The target is a bacterial cupin type-2 domain-containing protein.

Target sequence: MSGRIDVKRVPKPWGHEIIWAHTDRYCGKILHVKAGEQLSVQYHERKDETVYLLSGELRYWVALGDAPLEDQRLQAGDAFRITPGTVHYMEAVTDCDVLEVSTPELDDVVRIKDRYGREGTNAP

Starting binder: QEEEEEDDDEFQKFLNQLIRLYRRNPGLFRAVNKKANAKDGEGKSRKAWMKEMKKVFREEEEKEKKKQ

Modelled complex:
Amino acid sequence: MSGRIDVKRVPKPWGHEIIWAHTDRYCGKILHVKAGEQLSVQYHERKDETVYLLSGELRYWVALGDAPLEDQRLQAGDAFRITPGTVHYMEAVTDCDVLEVSTPELDDVVRIKDRYGREGTNAP
Amino acid sequence: QEEEEEDDDEFQKFLNQLIRLYRRNPGLFRAVNKKANAKDGEGKSRKAWMKEMKKVFREEEEKEKKKQ
């Protein structure tokens, strides 16, 4: 049904996220990542996502194909797709606003290392 | 100054070792990752986390050998 959506703001140890769209087909988020903060080292089993850096400078570590983790370093205006099984993590050089679109699986995260004590969980 | 660079290098090297394990043996990786990170709510330093992961990897490898 068409209409206004209740936007969800989710506090995170590294900043916050805004979930502005979530249907059975897609999810849209904005991540605000404070300078110097790091998101978990993780992969997804089913979730396919693409990020677009709205502002700031972001170290974006990604292990593509058979390659080791490499900093793809994003500037404002850059986009990057993460397919299922790809190990990745973000580290903000400056405050960053990151737009993310994805398939709808919000709980599909396997954390390998988390600065904030969420390793091995899918907790928010 | 160089200590932070070495810590990042060691961390990246270890992550890449784990990624190679994940690619070769996803089941073993999942078991190690789950066991080594069982305690929620407390972050470990990179060095402490790497030490725990190595310990659990050795333990899980021994379990696999005994099953064969």

All structures here are predicted, and every outcome comes from comparing modelled interfaces rather than from measurement.

We begin with the binder mutations Gln12→Trp, Leu18→Trp, Arg23→Tyr and Phe29→Thr, and the modelled interface deteriorates sharply. Originally, Arg23 hydrogen-bonds to the target's loop backbone at Gly65, Asp66 and Ala67, while Phe29 rests against target Tyr43 and Ile112. Losing either could matter, but the variant cannot be placed reliably, so its contacts are unknown. The starting binder remains the current lead, on which we build until something beats it.

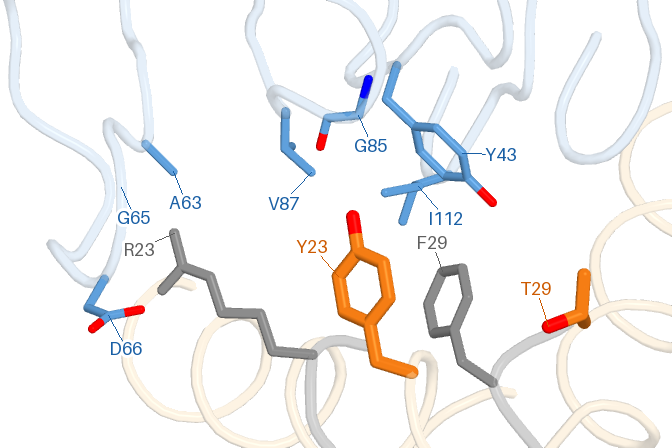
Arg23→Tyr and Phe29→Thr laid onto the starting pose near target Tyr43, Asp66 and Ile112, with old side chains gray, new ones orange and target residues blue. The close-ups each come from a single predicted structure, whose polar contacts are dashed; only those that persist from model to model count as bonds in the text.

Next, Asn16→Ser, Tyr22→Phe, Asp40→Ser and Glu42→Tyr are strongly disfavored by the calculation. The shorter Ser16 loses asparagine's hydrogen bond to the backbone of target Leu69. Phe22 still lies against target Tyr43 and Val87, but has no hydroxyl to offer the Gly85 backbone. Those missing bonds plausibly contribute.

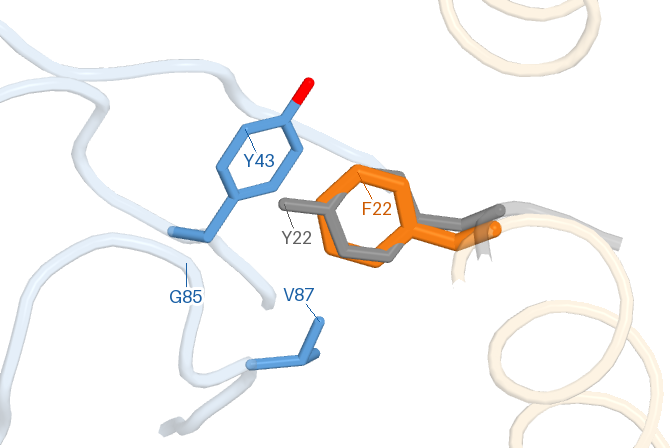
Tyr22→Phe beside target Tyr43, Gly85 and Val87.

Combining Ile19→Trp, Phe29→Thr, Arg30→Lys and Lys44→Arg is predicted to be highly deleterious. In the current lead, Ile19 nestles among target Ala63, Leu69 and Val87, where tryptophan may be too bulky. Without a dependable model of the complex, that remains a guess.

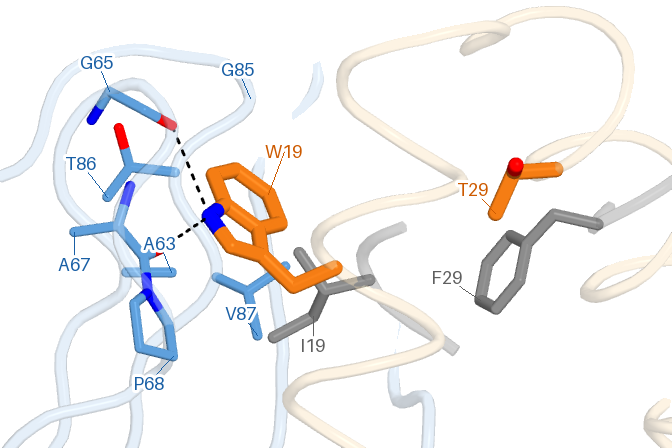
Ile19→Trp and Phe29→Thr, with target residues including Ala63, Pro68 and Val87.

With Gln12→Ile and Lys44→Leu, the modelled interface improves, and this variant becomes the current lead. In the binder's first helix, Gln12 leaned on target Trp61 and hydrogen-bonded to Tyr89. Isoleucine presses against both, suggesting that this aromatic patch suits a hydrophobic partner. Binder loop residue 44 bonds to target Lys113 through its backbone, so leucine keeps that link. Neither mutation can take sole credit.

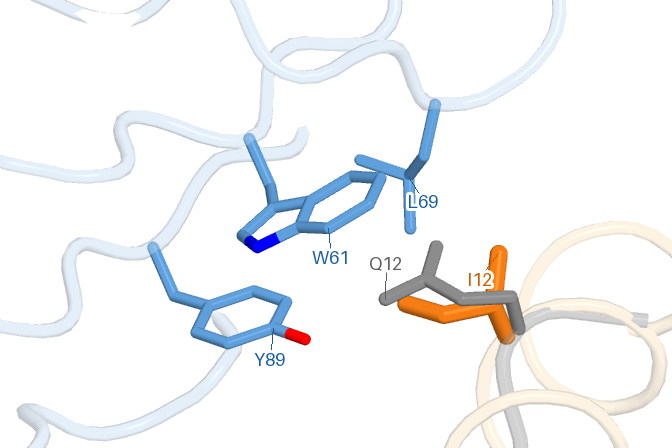
Gln12→Ile with target Trp61, Leu69 and Tyr89.

Adding Gln1→Ser, Gly41→Arg, Met50→Ile and Glu52→Leu is predicted to be beneficial, and all four are carried forward. Gly41, in the binder's loop, only brushed the target, whereas arginine forms a salt bridge with target Glu119. That charge pairing may help, although the other mutations, which make no lasting target contact, could act through the binder's fold.

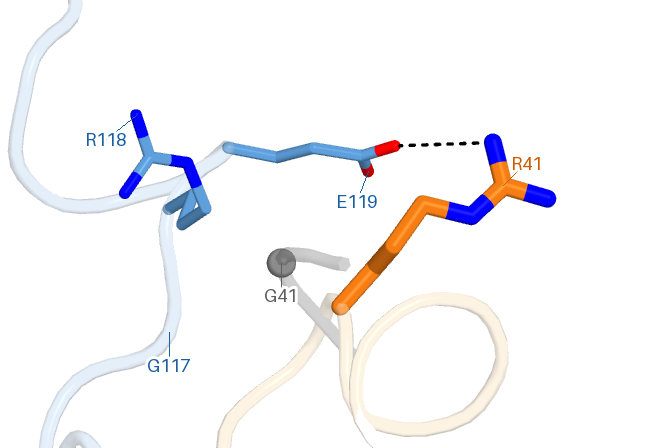
Gly41→Arg near target Gly117, Arg118 and Glu119.

A variant carrying Ile12→Leu, Asn16→Val, Arg23→Gln and Arg41→His is far less likely to bind, by the model. No trustworthy arrangement emerges, so we reason from the old contacts. Valine cannot reproduce the Asn16 side chain's bond to target Leu69, and glutamine and histidine lack the reach and reliable charge of the arginines beside target Asp66 and Glu119.

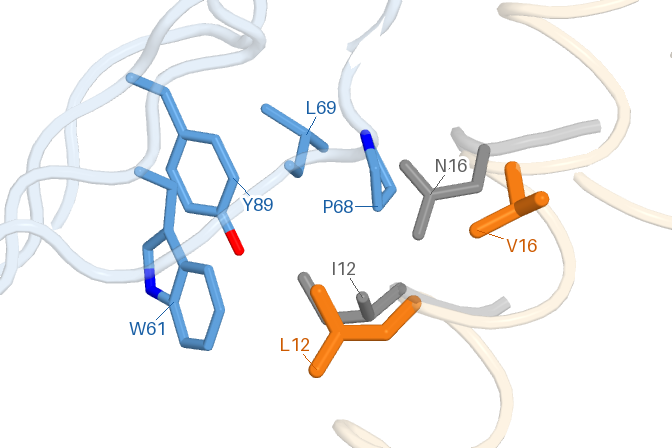
Ile12→Leu and Asn16→Val overlaid on the current lead's pose, near target Trp61, Pro68, Leu69 and Tyr89.

Now take Val32→Gly and Arg41→Lys, a pair the calculation heavily disfavors. Lysine keeps the positive charge but loses the salt bridge to target Glu119. Position 32 has no stable target contact, yet glycine could loosen the binder's second helix. Consistent with that, binder Asn33 and Asn37 lose their hydrogen bonds to the backbone of target Arg111.

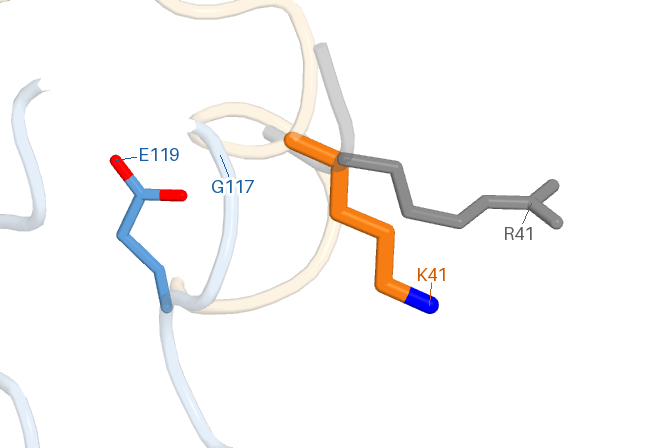
Arg41→Lys alongside target Gly117 and Glu119.

Under Leu18→Pro and Tyr22→Trp, the modelled interface deteriorates badly, and the binder's placement becomes uncertain. Leu18 only grazed target Ile112, but proline probably distorts the first helix. Tryptophan may also fit poorly where Tyr22 reached the backbone of target Gly85.

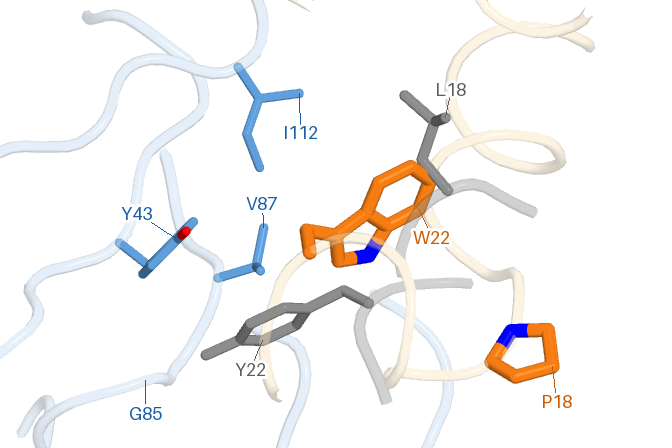
Tyr22→Trp and Leu18→Pro with target Tyr43, Gly85, Val87 and Ile112.

Asn33→Thr with Arg46→Leu is predicted to be severely deleterious. Asn33 hydrogen-bonded to the target's Arg111 backbone, and Arg46, in the third helix, to target Gln38; neither replacement holds a contact. Binder Leu44 also loses its bond to target Lys113, and binder Trp49 leaves target Ile112, suggesting that this whole stretch loosens.

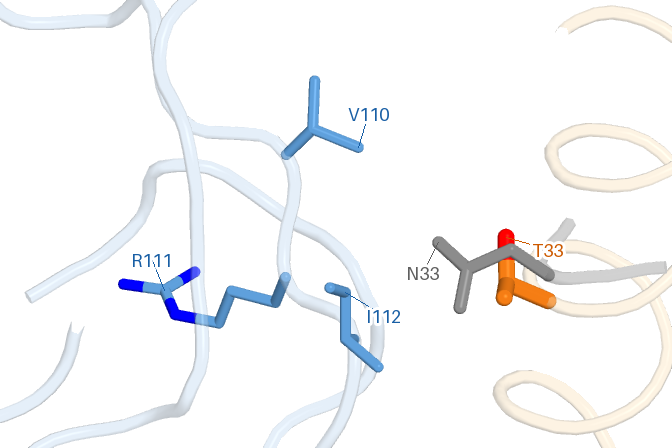
Asn33→Thr next to target Val110, Arg111 and Ile112.

Together, Phe11→Trp, Phe29→Thr, Asn33→His and Asp40→Tyr make binding much less likely, by the model. In the current lead, Phe11 sits against target Val41, Tyr89 and Lys113, and Asp40 forms a salt bridge with that lysine. Tryptophan may crowd the site, and tyrosine removes the charge, but the predicted complex is too uncertain to assign blame.

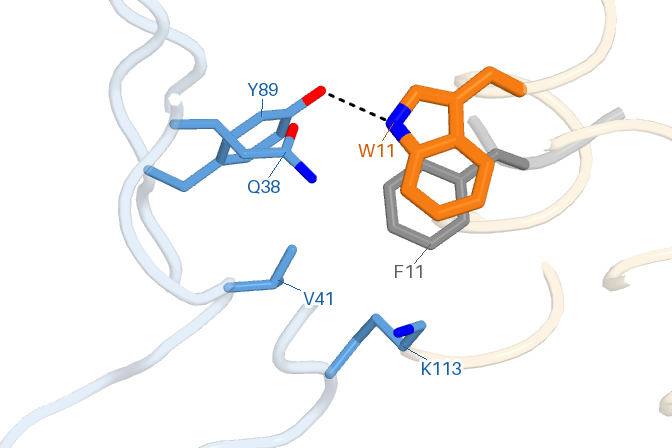
Phe11→Trp among target Gln38, Val41, Tyr89 and Lys113.

The set Glu2→Lys, Lys13→Ala, Tyr22→Arg and Gly27→Glu is predicted to be neutral and is not kept. Arg22 preserves the contact with target Tyr43 and the bond to Gly85, so an aromatic ring seems dispensable here. The other mutated positions do not engage the target. Binder Ile19 loses target Ala63, and binder Arg23 its bonds to target Gly65 and Asp66, with no evident net cost.

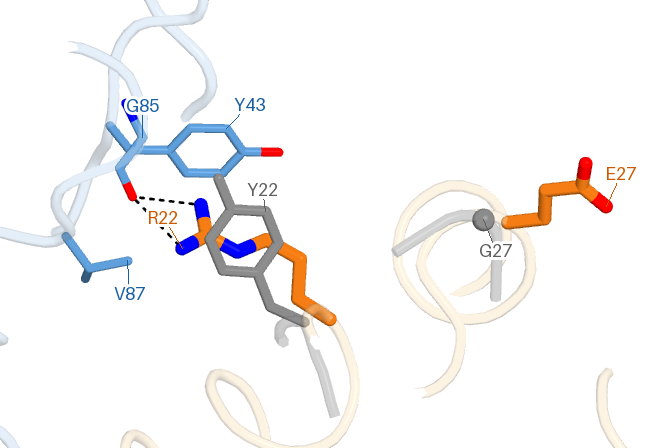
Tyr22→Arg and Gly27→Glu, with target Tyr43, Gly85 and Val87.

Then come Phe11→His, Ile12→Pro, Asp40→Ser and Leu44→Phe, disfavored by a wide margin in the calculation. The model finds no convincing placement. Proline and the more polar histidine may disrupt the helix's packing around target Val41, Trp61 and Tyr89, while serine cannot keep the salt bridge to target Lys113.

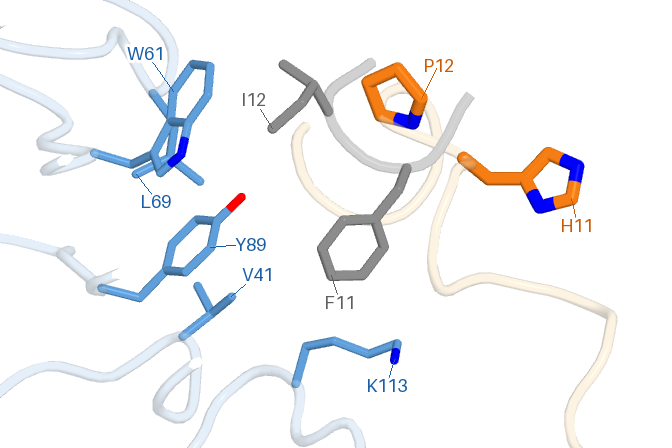
Phe11→His and Ile12→Pro near target Val41, Trp61, Tyr89 and Lys113.

With Phe11→Met, Ile12→Val, Tyr22→Phe and Glu42→Asp, the modelled interface deteriorates greatly. Each change is chemically mild, but together they may thin the packing at target Val41, Trp61 and Tyr89 while removing the hydroxyl that bonds to Gly85. The variant's own contacts cannot be read reliably.

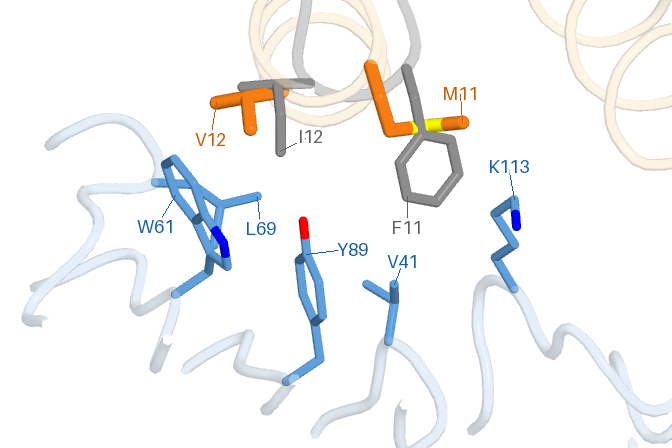
Ile12→Val and Phe11→Met beside target Val41, Trp61 and Tyr89.

Asp9→Arg, Tyr22→Lys, Ser45→Gly and Met53→Ala are favored by the calculation, and this variant becomes the current lead. Like tyrosine, Lys22 lies along target Tyr43 and Val87 and hydrogen-bonds to the Gly85 backbone, as suits a hydrocarbon stem with a polar tip. The other mutated positions make no persistent target contact, and binder Arg30 loses its salt bridge to target Glu45, so the contacts do not explain the gain.

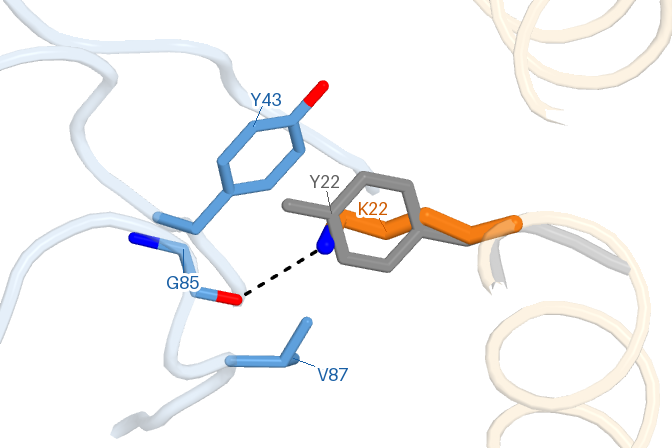
Tyr22→Lys with target Tyr43, Gly85 and Val87.

Introducing Asn16→Ser, Ile19→Trp, Gly43→Leu and Trp49→Tyr is predicted to be strongly deleterious, leaving the binding mode unresolved. Larger residues may not fit where Ile19 meets target Leu69 and Val87, or where Gly43 skims the target from Lys113 to Gly117. The Asn16 hydrogen bond and Trp49's packing against target Ile112 and Lys113 are also at risk.

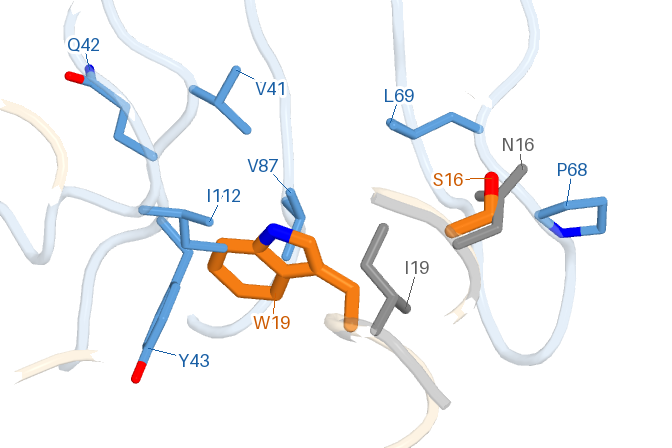
Ile19→Trp and Asn16→Ser superimposed on the current lead's pose, near target Tyr43, Pro68, Leu69 and Val87.

The variant with Arg23→Lys, Asn33→Tyr, Asp40→Gln and Trp49→Tyr is much less likely to bind, by the model, which cannot settle on its position. Lysine may not match arginine's spread of hydrogen bonds along target Gly65 to Ala67, and the other mutations all alter residues that held the target strand from Arg111 to Lys113.

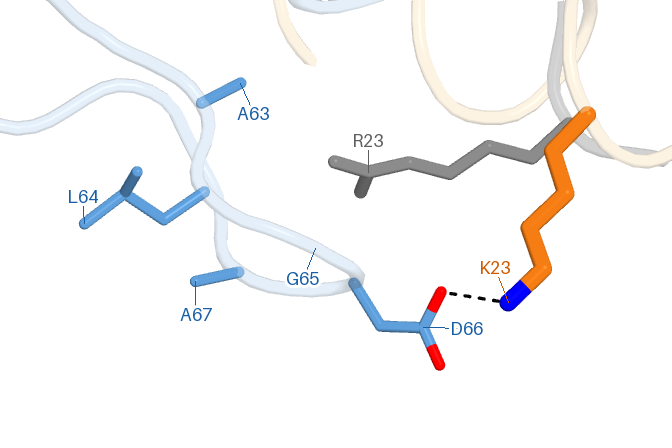
Arg23→Lys beside the target loop from Ala63 to Ala67.

Lys35→Arg and Glu42→Lys leave the modelled interface essentially unchanged, so the current lead stands. Position 35 has no regular target contact either way. Glu42 only skirted target Tyr116 and Gly117, whereas Lys42 rests against target Glu119, so a new contact need not bring a gain.

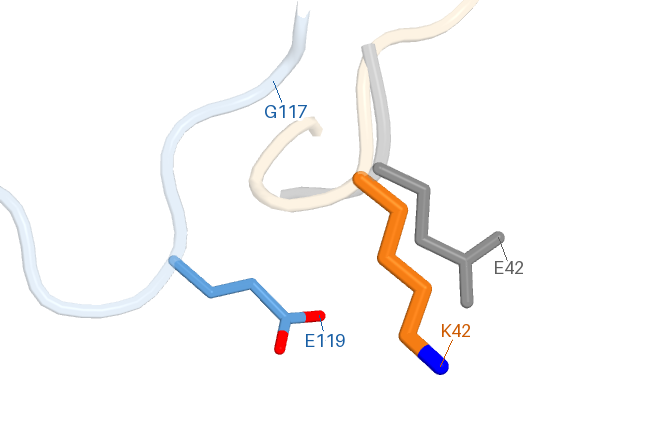
Glu42→Lys near target Gly117 and Glu119.

The best design overall is therefore the variant that introduced Lys22, and its confidently modelled interface is far better than the starting one. It carries Gln1→Ser, Asp9→Arg, Gln12→Ile, Tyr22→Lys, Gly41→Arg, Lys44→Leu, Ser45→Gly, Met50→Ile, Glu52→Leu and Met53→Ala.

Final binder: SEEEEEDDREFIKFLNQLIRLKRRNPGLFRAVNKKANAKDREGLGRKAWIKLAKKVFREEEEKEKKKQ

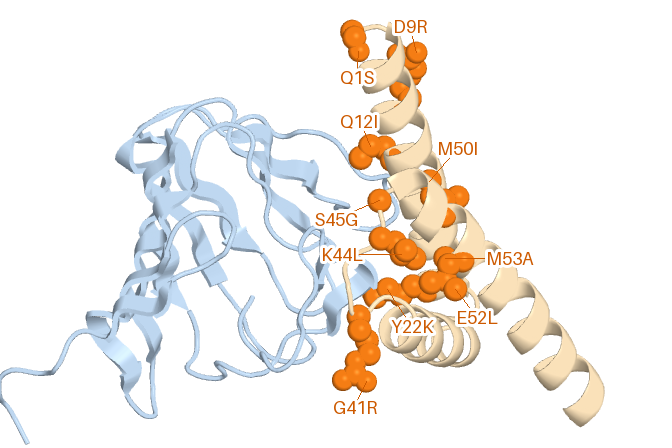
The final complex, with the target pale blue, the binder pale orange and side chains that differ from the start as orange spheres.

So what does this target want? The predictions favor a hydrophobic face on the binder's first helix, with Phe11, Ile12, Leu15 and Ile19 covering target Val41, Trp61, Leu69, Val87 and Tyr89, and the binder's aromatic Phe29 and Trp49 against target Ile112. They also favor side chains that hydrogen-bond to the target's backbone: Asn16, Arg23, Asn33, Asn37, and a long donor at position 22, whether lysine, tyrosine or arginine.

Around the binder's loop, the preferred design pairs Asp40 and the Leu44 backbone with target Lys113, and Arg46 with target Gln38. It keeps Arg41 too, though in the final model that residue bonds backbone to backbone with target Arg118 instead of bridging to Glu119.

The calculations disfavor variants with proline or glycine in the contacting helices, tryptophan at 11 or 19, threonine at 29, or side chains unable to reach and bond with the target's backbone. Since every variant combines mutations, these are inferred preferences rather than isolated effects.